# Minibinder design against a tail fiber assembly protein

Target, a tail fiber assembly protein from Enterobacteriaceae: MAKYYSKETGGFYDDRLKEDYDKNGSWPSDTVHIPDDLYDELLSGYGNGKIIIANGDGYPMLSDPQPMSLEDRVSIAENTKSSLMNDVSIKISTLQDAVDMDIATDEEIEMLTKLKRYRVLLNRVDTSVDADISWPEMPV

Starting design, an 81-residue minibinder: SPDDDEDRELAFALIEAYLNQFRQKIREALRKGKLDSETRAELFKELIRQIAQVLREFGSEELVEKILKFVRQIIRSFQPQ

Predicted structure:
Amino acid sequence: MAKYYSKETGGFYDDRLKEDYDKNGSWPSDTVHIPDDLYDELLSGYGNGKIIIANGDGYPMLSDPQPMSLEDRVSIAENTKSSLMNDVSIKISTLQDAVDMDIATDEEIEMLTKLKRYRVLLNRVDTSVDADISWPEMPV
Amino acid sequence: SPDDDEDRELAFALIEAYLNQFRQKIREALRKGKLDSETRAELFKELIRQIAQVLREFGSEELVEKILKFVRQIIRSFQPQ
Repeated sequence: MAKYYSKETGGFYDDRLKEDYDKNGSWPSDTVHIPDDLYDELLSGYGNGKIIIANGDGYPMLSDPQPMSLEDRVSIAENTKSSLMNDVSIKISTLQDAVDMDIATDEEIEMLTKLKRYRVLLNRVDTSVDADISWPEMPV
Repeated sequence: SPDDDEDRELAFALIEAYLNQFRQKIREALRKGKLDSETRAELFKELIRQIAQVLREFGSEELVEKILKFVRQIIRSFQPQ
């Protein structure tokens, strides 16, 4: 049984499971064979805090962890903003329903106002800059 | 023993397969702009359940420690620091 690596997915693949991968169409087309000695070296490097990157030939090699790139930081900030916007919009919709049905408590009305203010501030957050982002605090 | 070594190799193969599925699902959700907190939690719960199943079937105390170390480091590559 042999190990393979895909630069495209960043994953290791064992050919004892190839039938399962092929059944799902998930065996990558760019796999390279990994000798057992190299695989053991890569696993040992994980234990020592190294990361695995692909070289120019698509083979895995150990490298030191690097600071997150600007592109990655921007992508994560965008996903965070989207997640928070979705979460708060669901809460607002529920409270707005209670107001619309004239069954909202005074506390629910107050929370709805706080959540709407929070959502305005959250929408204004600029996720495209390389700076510490000041996220608004979600109301309790 | 050779049987213990084969069980260990199969356990790693299964963990690798579950991690590959996890990578694919994370990348798909990110590409679609749908990687919210609920989706991340669901994907992590699914991965943890899958790993727990492998550990129940193939686990020894020694193998459990090695698998958790391996998985922790790989999962780190998908998270910001």

The site combined target strand residues K3 and G10 to D14, nearby loops bearing T9, R16 and L17, and helical residues including D20, Y21, N24, Y39, L43 and Y46. The starting binder laid helix 1 across target F12 to Y21, while helix 3 met target L43, Y46 and G47.

All structures and effects on binding here came from computational prediction, and none was measured. Each candidate was made from, and compared with, the incumbent, the best design up to that point.

## 1. Positions 30, 35 and 37

Three mutations, L to Y at position 30, L to I at position 35 and S to K at position 37, together scored below the starting design. Binder L30, in helix 1, had only grazed target N79, and the tyrosine found no steady partner. Positions 35, in a loop, and 37, in helix 2, had no lasting target contact before or after. The contacts did little to explain the drop.

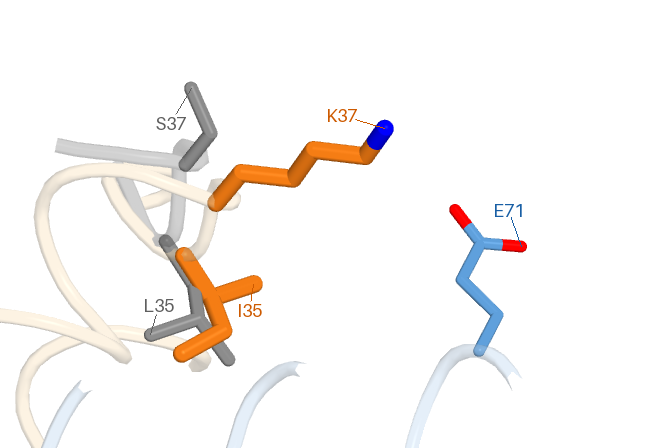
S to K at position 37 and L to I at position 35 near target E71, with old side chains gray, new ones orange and target residues blue. Only one of the repeated predictions is pictured each time, with dashes for its possible hydrogen bonds; only those that persist from model to model count as bonds in the text.

## 2. Position 70

With F to S at position 70, the candidate was predicted to bind worse. The phenylalanine, in helix 3, had rested against target L43 and Y46, whereas serine hardly reached Y46. A small polar side chain probably covered this hydrophobic patch poorly.

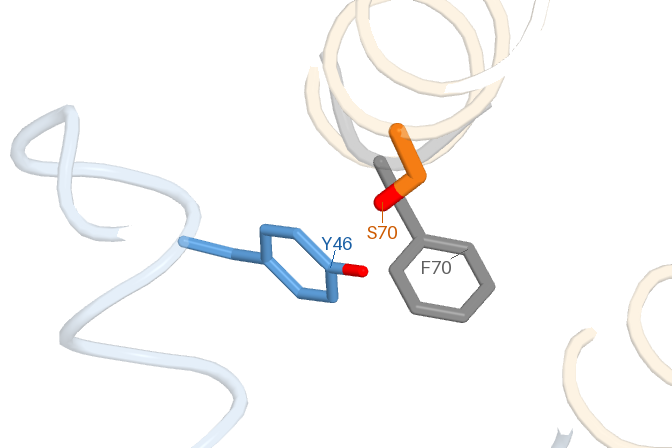
F to S at position 70 beside target Y46, with the old binder laid onto the new pose.

## 3. Position 12

F to L at position 12 scored about level with the incumbent. This helix 1 residue had brushed target K3 and Y39; leucine did the same and also brushed L43, while binder E16 gained packing against target Y39. Either hydrophobic side chain seemed adequate here, and the phenylalanine stayed.

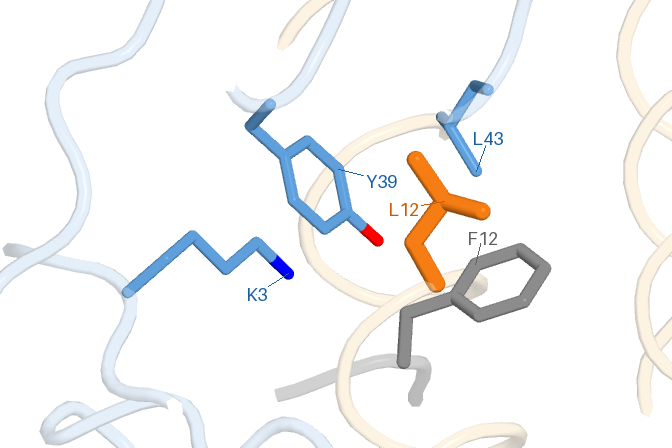
F to L at position 12, with target K3, Y39 and L43.

## 4. Position 10

The calculation was essentially indifferent to L to V at position 10. Leucine, in helix 1, had made glancing contact with target R16 and L17. Valine settled against R16, and binder E16 again packed against target Y39, but the added contacts brought no predicted advantage.

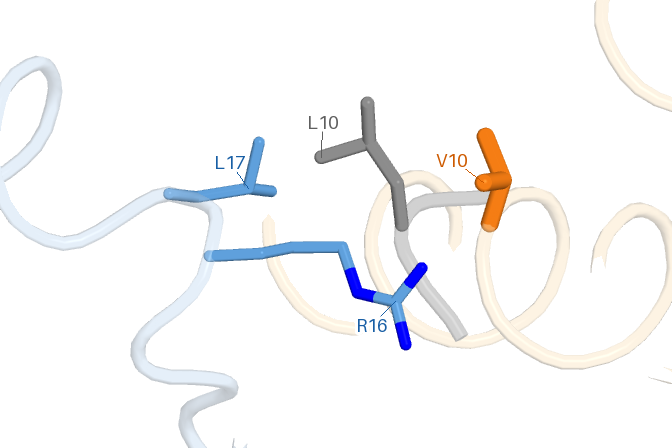
L to V at position 10, with target R16 and L17.

## 5. Position 13

A to Y at position 13 was strongly disfavored by the calculation. The alanine, in helix 1, had nestled against target D14, R16 and L17, and with tyrosine the binder could not be placed with confidence. A space that fitted a methyl group probably had no room for an aromatic ring.

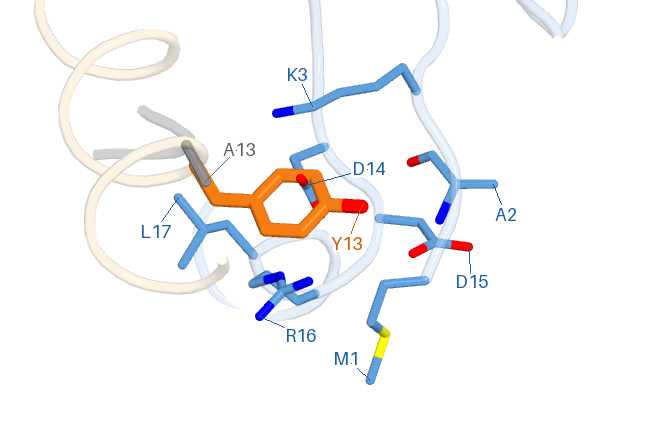
A to Y at position 13, laid onto the earlier pose, with target residues including D14, R16 and L17.

## 6. Position 17

A to Y at position 17 was expected to enhance affinity, and this candidate became the incumbent. Alanine, one helical turn beyond position 13, had packed only against target Y21. Tyrosine lay against target L17, D20 and Y21 and hydrogen-bonded to N24, which suggested room for a broad ring with a polar tip.

Elsewhere, binder E16 gained packing against target Y39. Binder R27 lost its hydrogen bond and packing with target T9, and binder K69 its packing with target G47.

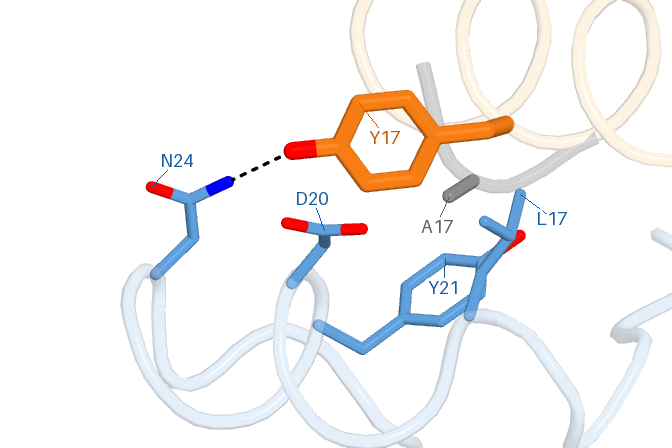
A to Y at position 17, with target L17, D20, Y21 and N24.

## 7. Positions 16, 67 and 70

The combination of E to D at position 16, I to V at position 67 and F to V at position 70 scored above the incumbent, and all three mutations were carried forward. In helix 1, aspartate kept the glutamate's packing against target F12 and Y39 and its hydrogen bond to Y39. It gave up a salt bridge to target K3 but also escaped the like charge of target D14.

In helix 3, valine at 70 still packed against target Y46, and position 67 had no steady target contact in either form. Binder E9 came close to another acid, target D36. Relief of repulsion at position 16 may have helped, but no single mutation could be credited.

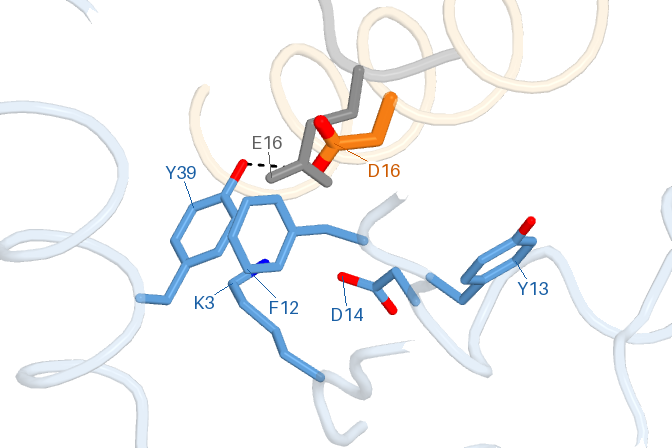
E to D at position 16, with target K3, F12, Y13, D14 and Y39.

## 8. Position 80

P to L at position 80 left predicted binding about the same. In the incumbent, this proline in the C-terminal loop only skimmed target I76 and T80, and leucine made no steady contact. There was apparently little to lose, and the proline stayed.

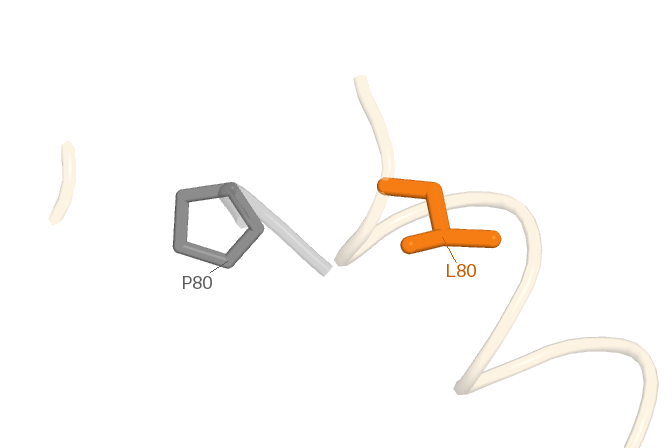
P to L at position 80, with no target residue close enough to be drawn.

## 9. Position 21

A candidate with Q to E at position 21 scored much like the incumbent and was not kept. Glutamine, in helix 1, had lightly touched target N24 and S26, and glutamate brushed only N24. Binder E9 no longer sat near target D36, with no evident benefit.

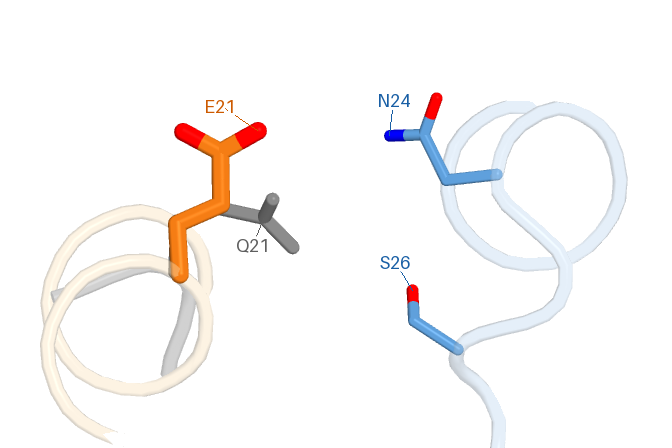
Q to E at position 21, with target N24 and S26.

## 10. Position 21

Q to N at position 21 was neither favored nor disfavored by the calculation. The shorter amide also kept only a faint contact with target N24, and the pose shifted. With three polar residues performing alike, this position appeared peripheral, and glutamine remained.

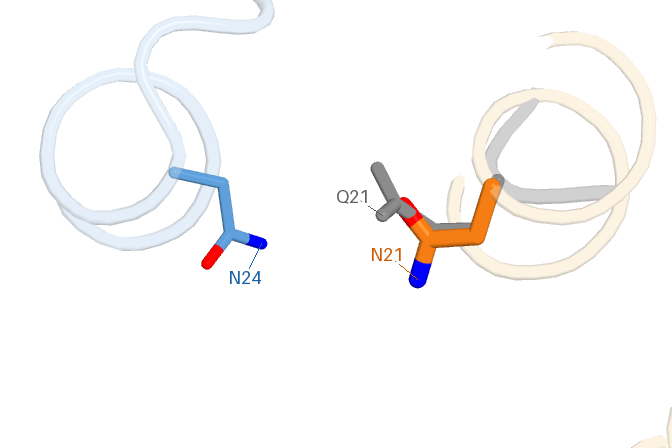
Q to N at position 21 beside target N24, with the old binder laid onto the new pose.

## 11. Position 9

E to R at position 9 was expected to leave affinity roughly unchanged. The glutamate, in helix 1, had been near the like charge of target D36. Arginine packed against D36 and formed a salt bridge with target D40, and the pose shifted. The better charge match was not rewarded, perhaps because water competes well for surface charges, and the incumbent stood.

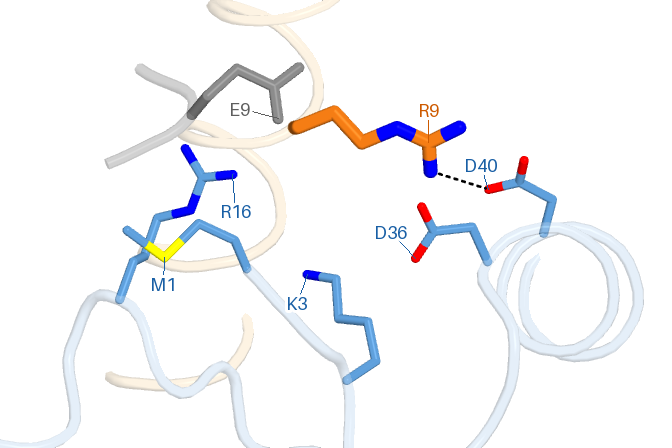
E to R at position 9, with target residues including D36 and D40.

## 12. Positions 13, 73 and 74

Combining A to E at position 13, Q to Y at position 73 and I to W at position 74 gave a candidate that scored far below the incumbent. No reliable pose emerged. Previously, binder A13 had fitted against target D14, R16 and L17; in helix 3, Q73 had grazed target Y46, G49 and K50, and I74 had packed against Y46.

A larger, acidic residue beside target D14 was a plausible cause, consistent with the crowding inferred in candidate 5. The two new aromatics could also have contributed.

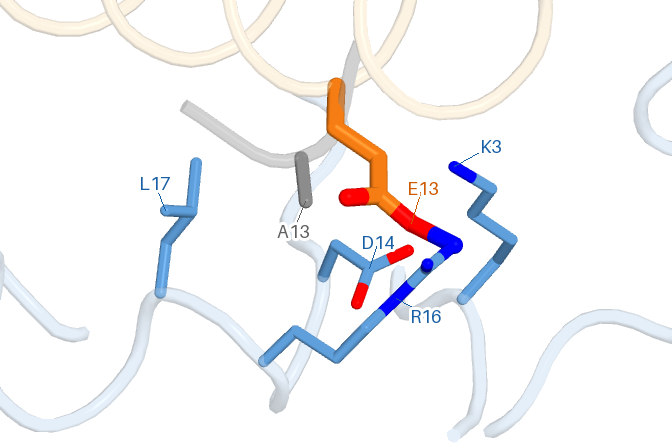
A to E at position 13, with target K3, D14, R16 and L17.

## 13. Position 16

D to N at position 16 was expected to reduce affinity. Asparagine preserved the packing against target F12 and the hydrogen bond to Y39, but lost the packing against Y39. Binder I74 also lost its packing against target Y46. The carboxylate may have been a better partner for the Y39 hydroxyl than the neutral amide, helping to seat the binder.

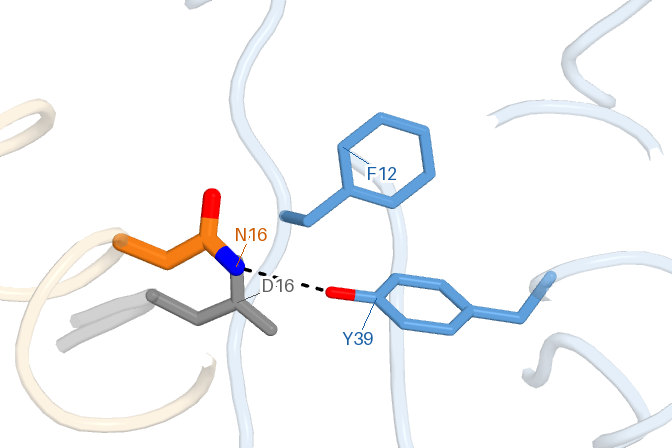
D to N at position 16, with target F12 and Y39.

## 14. Position 17

The reversion Y to A at position 17 was predicted to bind worse. Alanine scarcely reached target L17 and Y21, and both the packing against D20 and the hydrogen bond to N24 disappeared. New packing between binder Q73 and target G49 did not compensate. This mirrored candidate 6 and supported keeping the tyrosine.

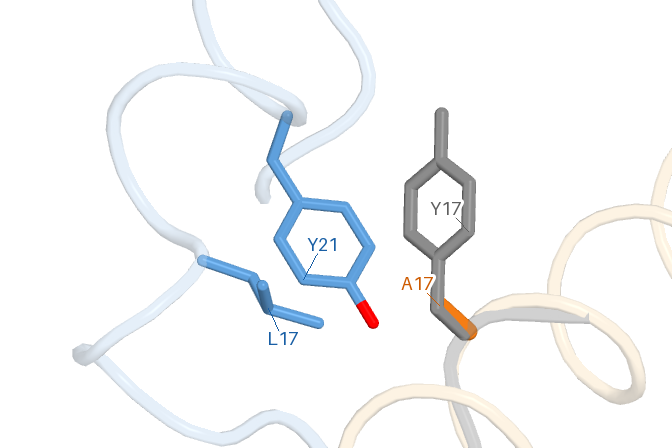
Y to A at position 17, with target L17 and Y21.

## 15. Positions 20, 69 and 80

The calculation heavily disfavored N to I at position 20 together with K to S at position 69 and P to M at position 80. Binder N20, in helix 1, had packed against target Y13 and hydrogen-bonded to Y21 and the backbone of target F12. Isoleucine packed against Y13 and Y21 but could make neither bond.

Serine at 69 lost a faint contact with target G47, and methionine at 80 grazed target M68 instead of I76 and T80. The pose shifted, separating binder A13 from target R16 and costing binder D16 its packing against target Y39. The missing hydrogen bonds were the likeliest cause, although position 20 was never changed alone.

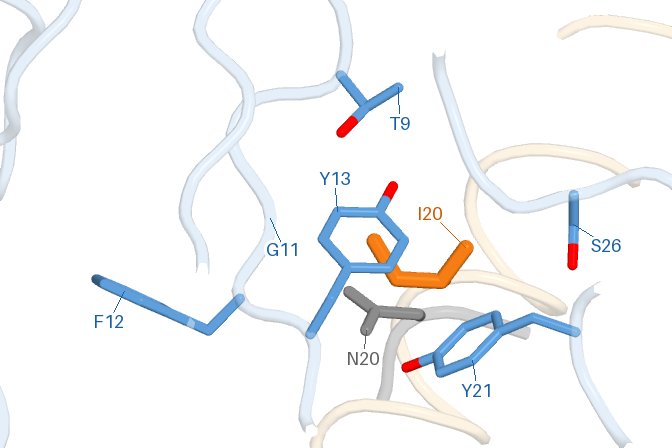
N to I at position 20, with target residues including F12, Y13 and Y21.

## 16. Position 69

K to Q at position 69 made no appreciable difference to predicted binding. The lysine, in helix 3, had only just reached target G47, and glutamine had no steady partner. The positive charge seemed to matter little, and the incumbent was retained.

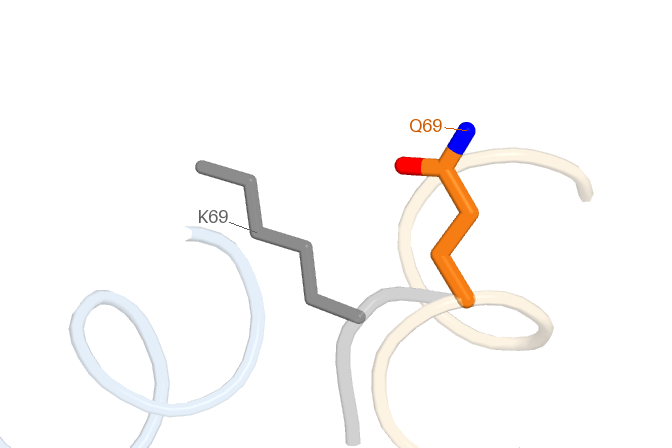
K to Q at position 69, with no target residue close enough to be drawn.

## 17. Position 74

With I to F at position 74, the candidate was predicted to bind far better and became the incumbent. Isoleucine had packed against target Y46, whereas the new residue hydrogen-bonded to Y46 through its own backbone. The ring may have changed how helix 3 sat against the target, but this contact alone did not explain so large a gain.

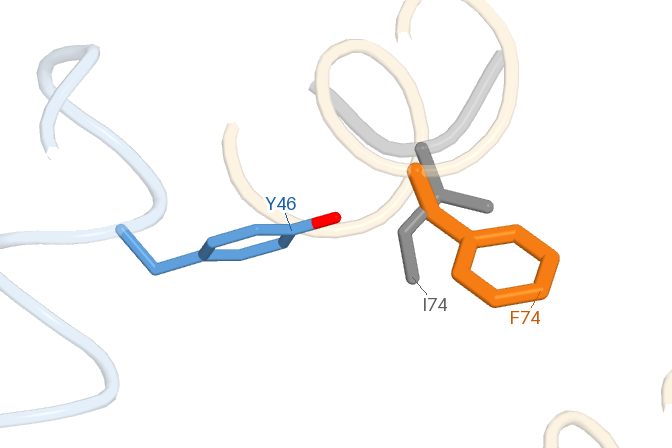
I to F at position 74, beside target Y46.

## 18. Positions 14, 16 and 27

Three helix 1 mutations, L to E at position 14, D to S at position 16 and R to L at position 27, were together expected to reduce affinity sharply. Glutamate at 14 only brushed target L17, against which leucine had packed. Serine at 16 lost the hydrogen bond to target Y39 and merely grazed target F12, Y21 and Y39. Leucine at 27 lost a slight contact with target T9.

Binder F12 also stopped packing against target Y39, while binder Q73 gained packing against target G49. Weakening two central contacts at once probably caused the drop, though their shares could not be separated.

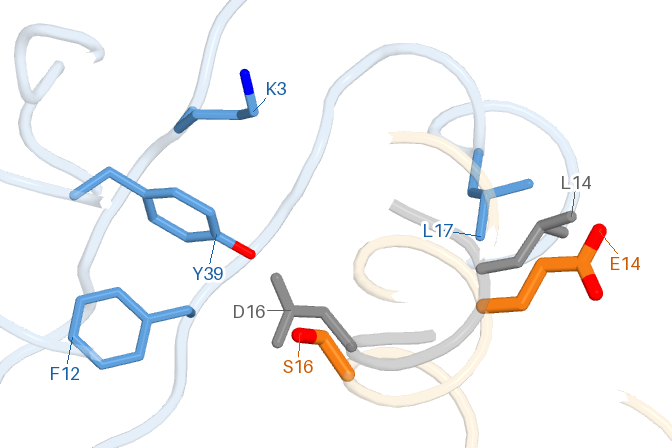
D to S at position 16 and L to E at position 14, with target K3, F12, L17 and Y39.

## The resulting design

Candidate 17 was the overall best, scoring far above the start with a confidently predicted interface. It carried E to D at position 16, A to Y at position 17, I to V at position 67, F to V at position 70 and I to F at position 74.

Final sequence: SPDDDEDRELAFALIDYYLNQFRQKIREALRKGKLDSETRAELFKELIRQIAQVLREFGSEELVEKVLKVVRQFIRSFQPQ

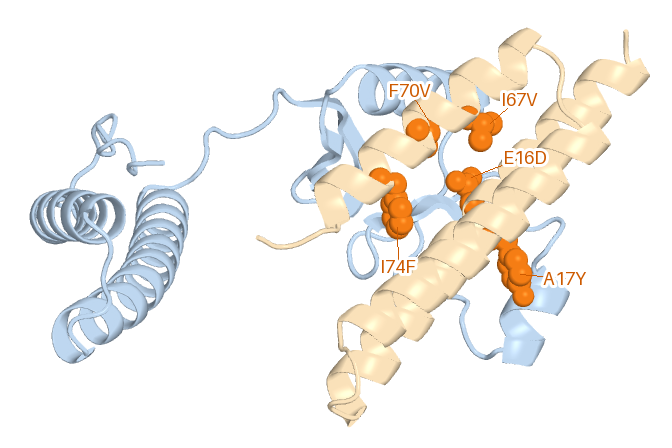
The final complex, with the target pale blue, the binder pale orange and side chains that differ from the start as orange spheres.

## What the predictions favored

On binder helix 1, the predictions favored a small alanine at 13 against target D14, R16 and L17, and a tyrosine at 17 spanning target L17, D20, Y21 and N24. At 16, aspartate bonded to target Y39 was preferred over asparagine. Evidence from combined mutations also supported a leucine at 14 against target L17 and an asparagine at 20 bonding to target Y21 and the F12 backbone. Position 12, by target Y39 and L43, accepted phenylalanine or leucine.

Helix 3 centered on target Y46, which met binder V70, Q73, F74 and S77 in the final model. The calculation favored a hydrophobic residue at 70, where valine sufficed, and strongly preferred phenylalanine to isoleucine at 74.

The changes to avoid were bulk at 13, alanine at 17, serine at 70, loss of the acid at 16 and, less certainly, a charge at 14 or a nonpolar residue at 20. Single mutations at positions 9, 10, 21, 69 and 80 offered no predicted gain, even when one added a salt bridge.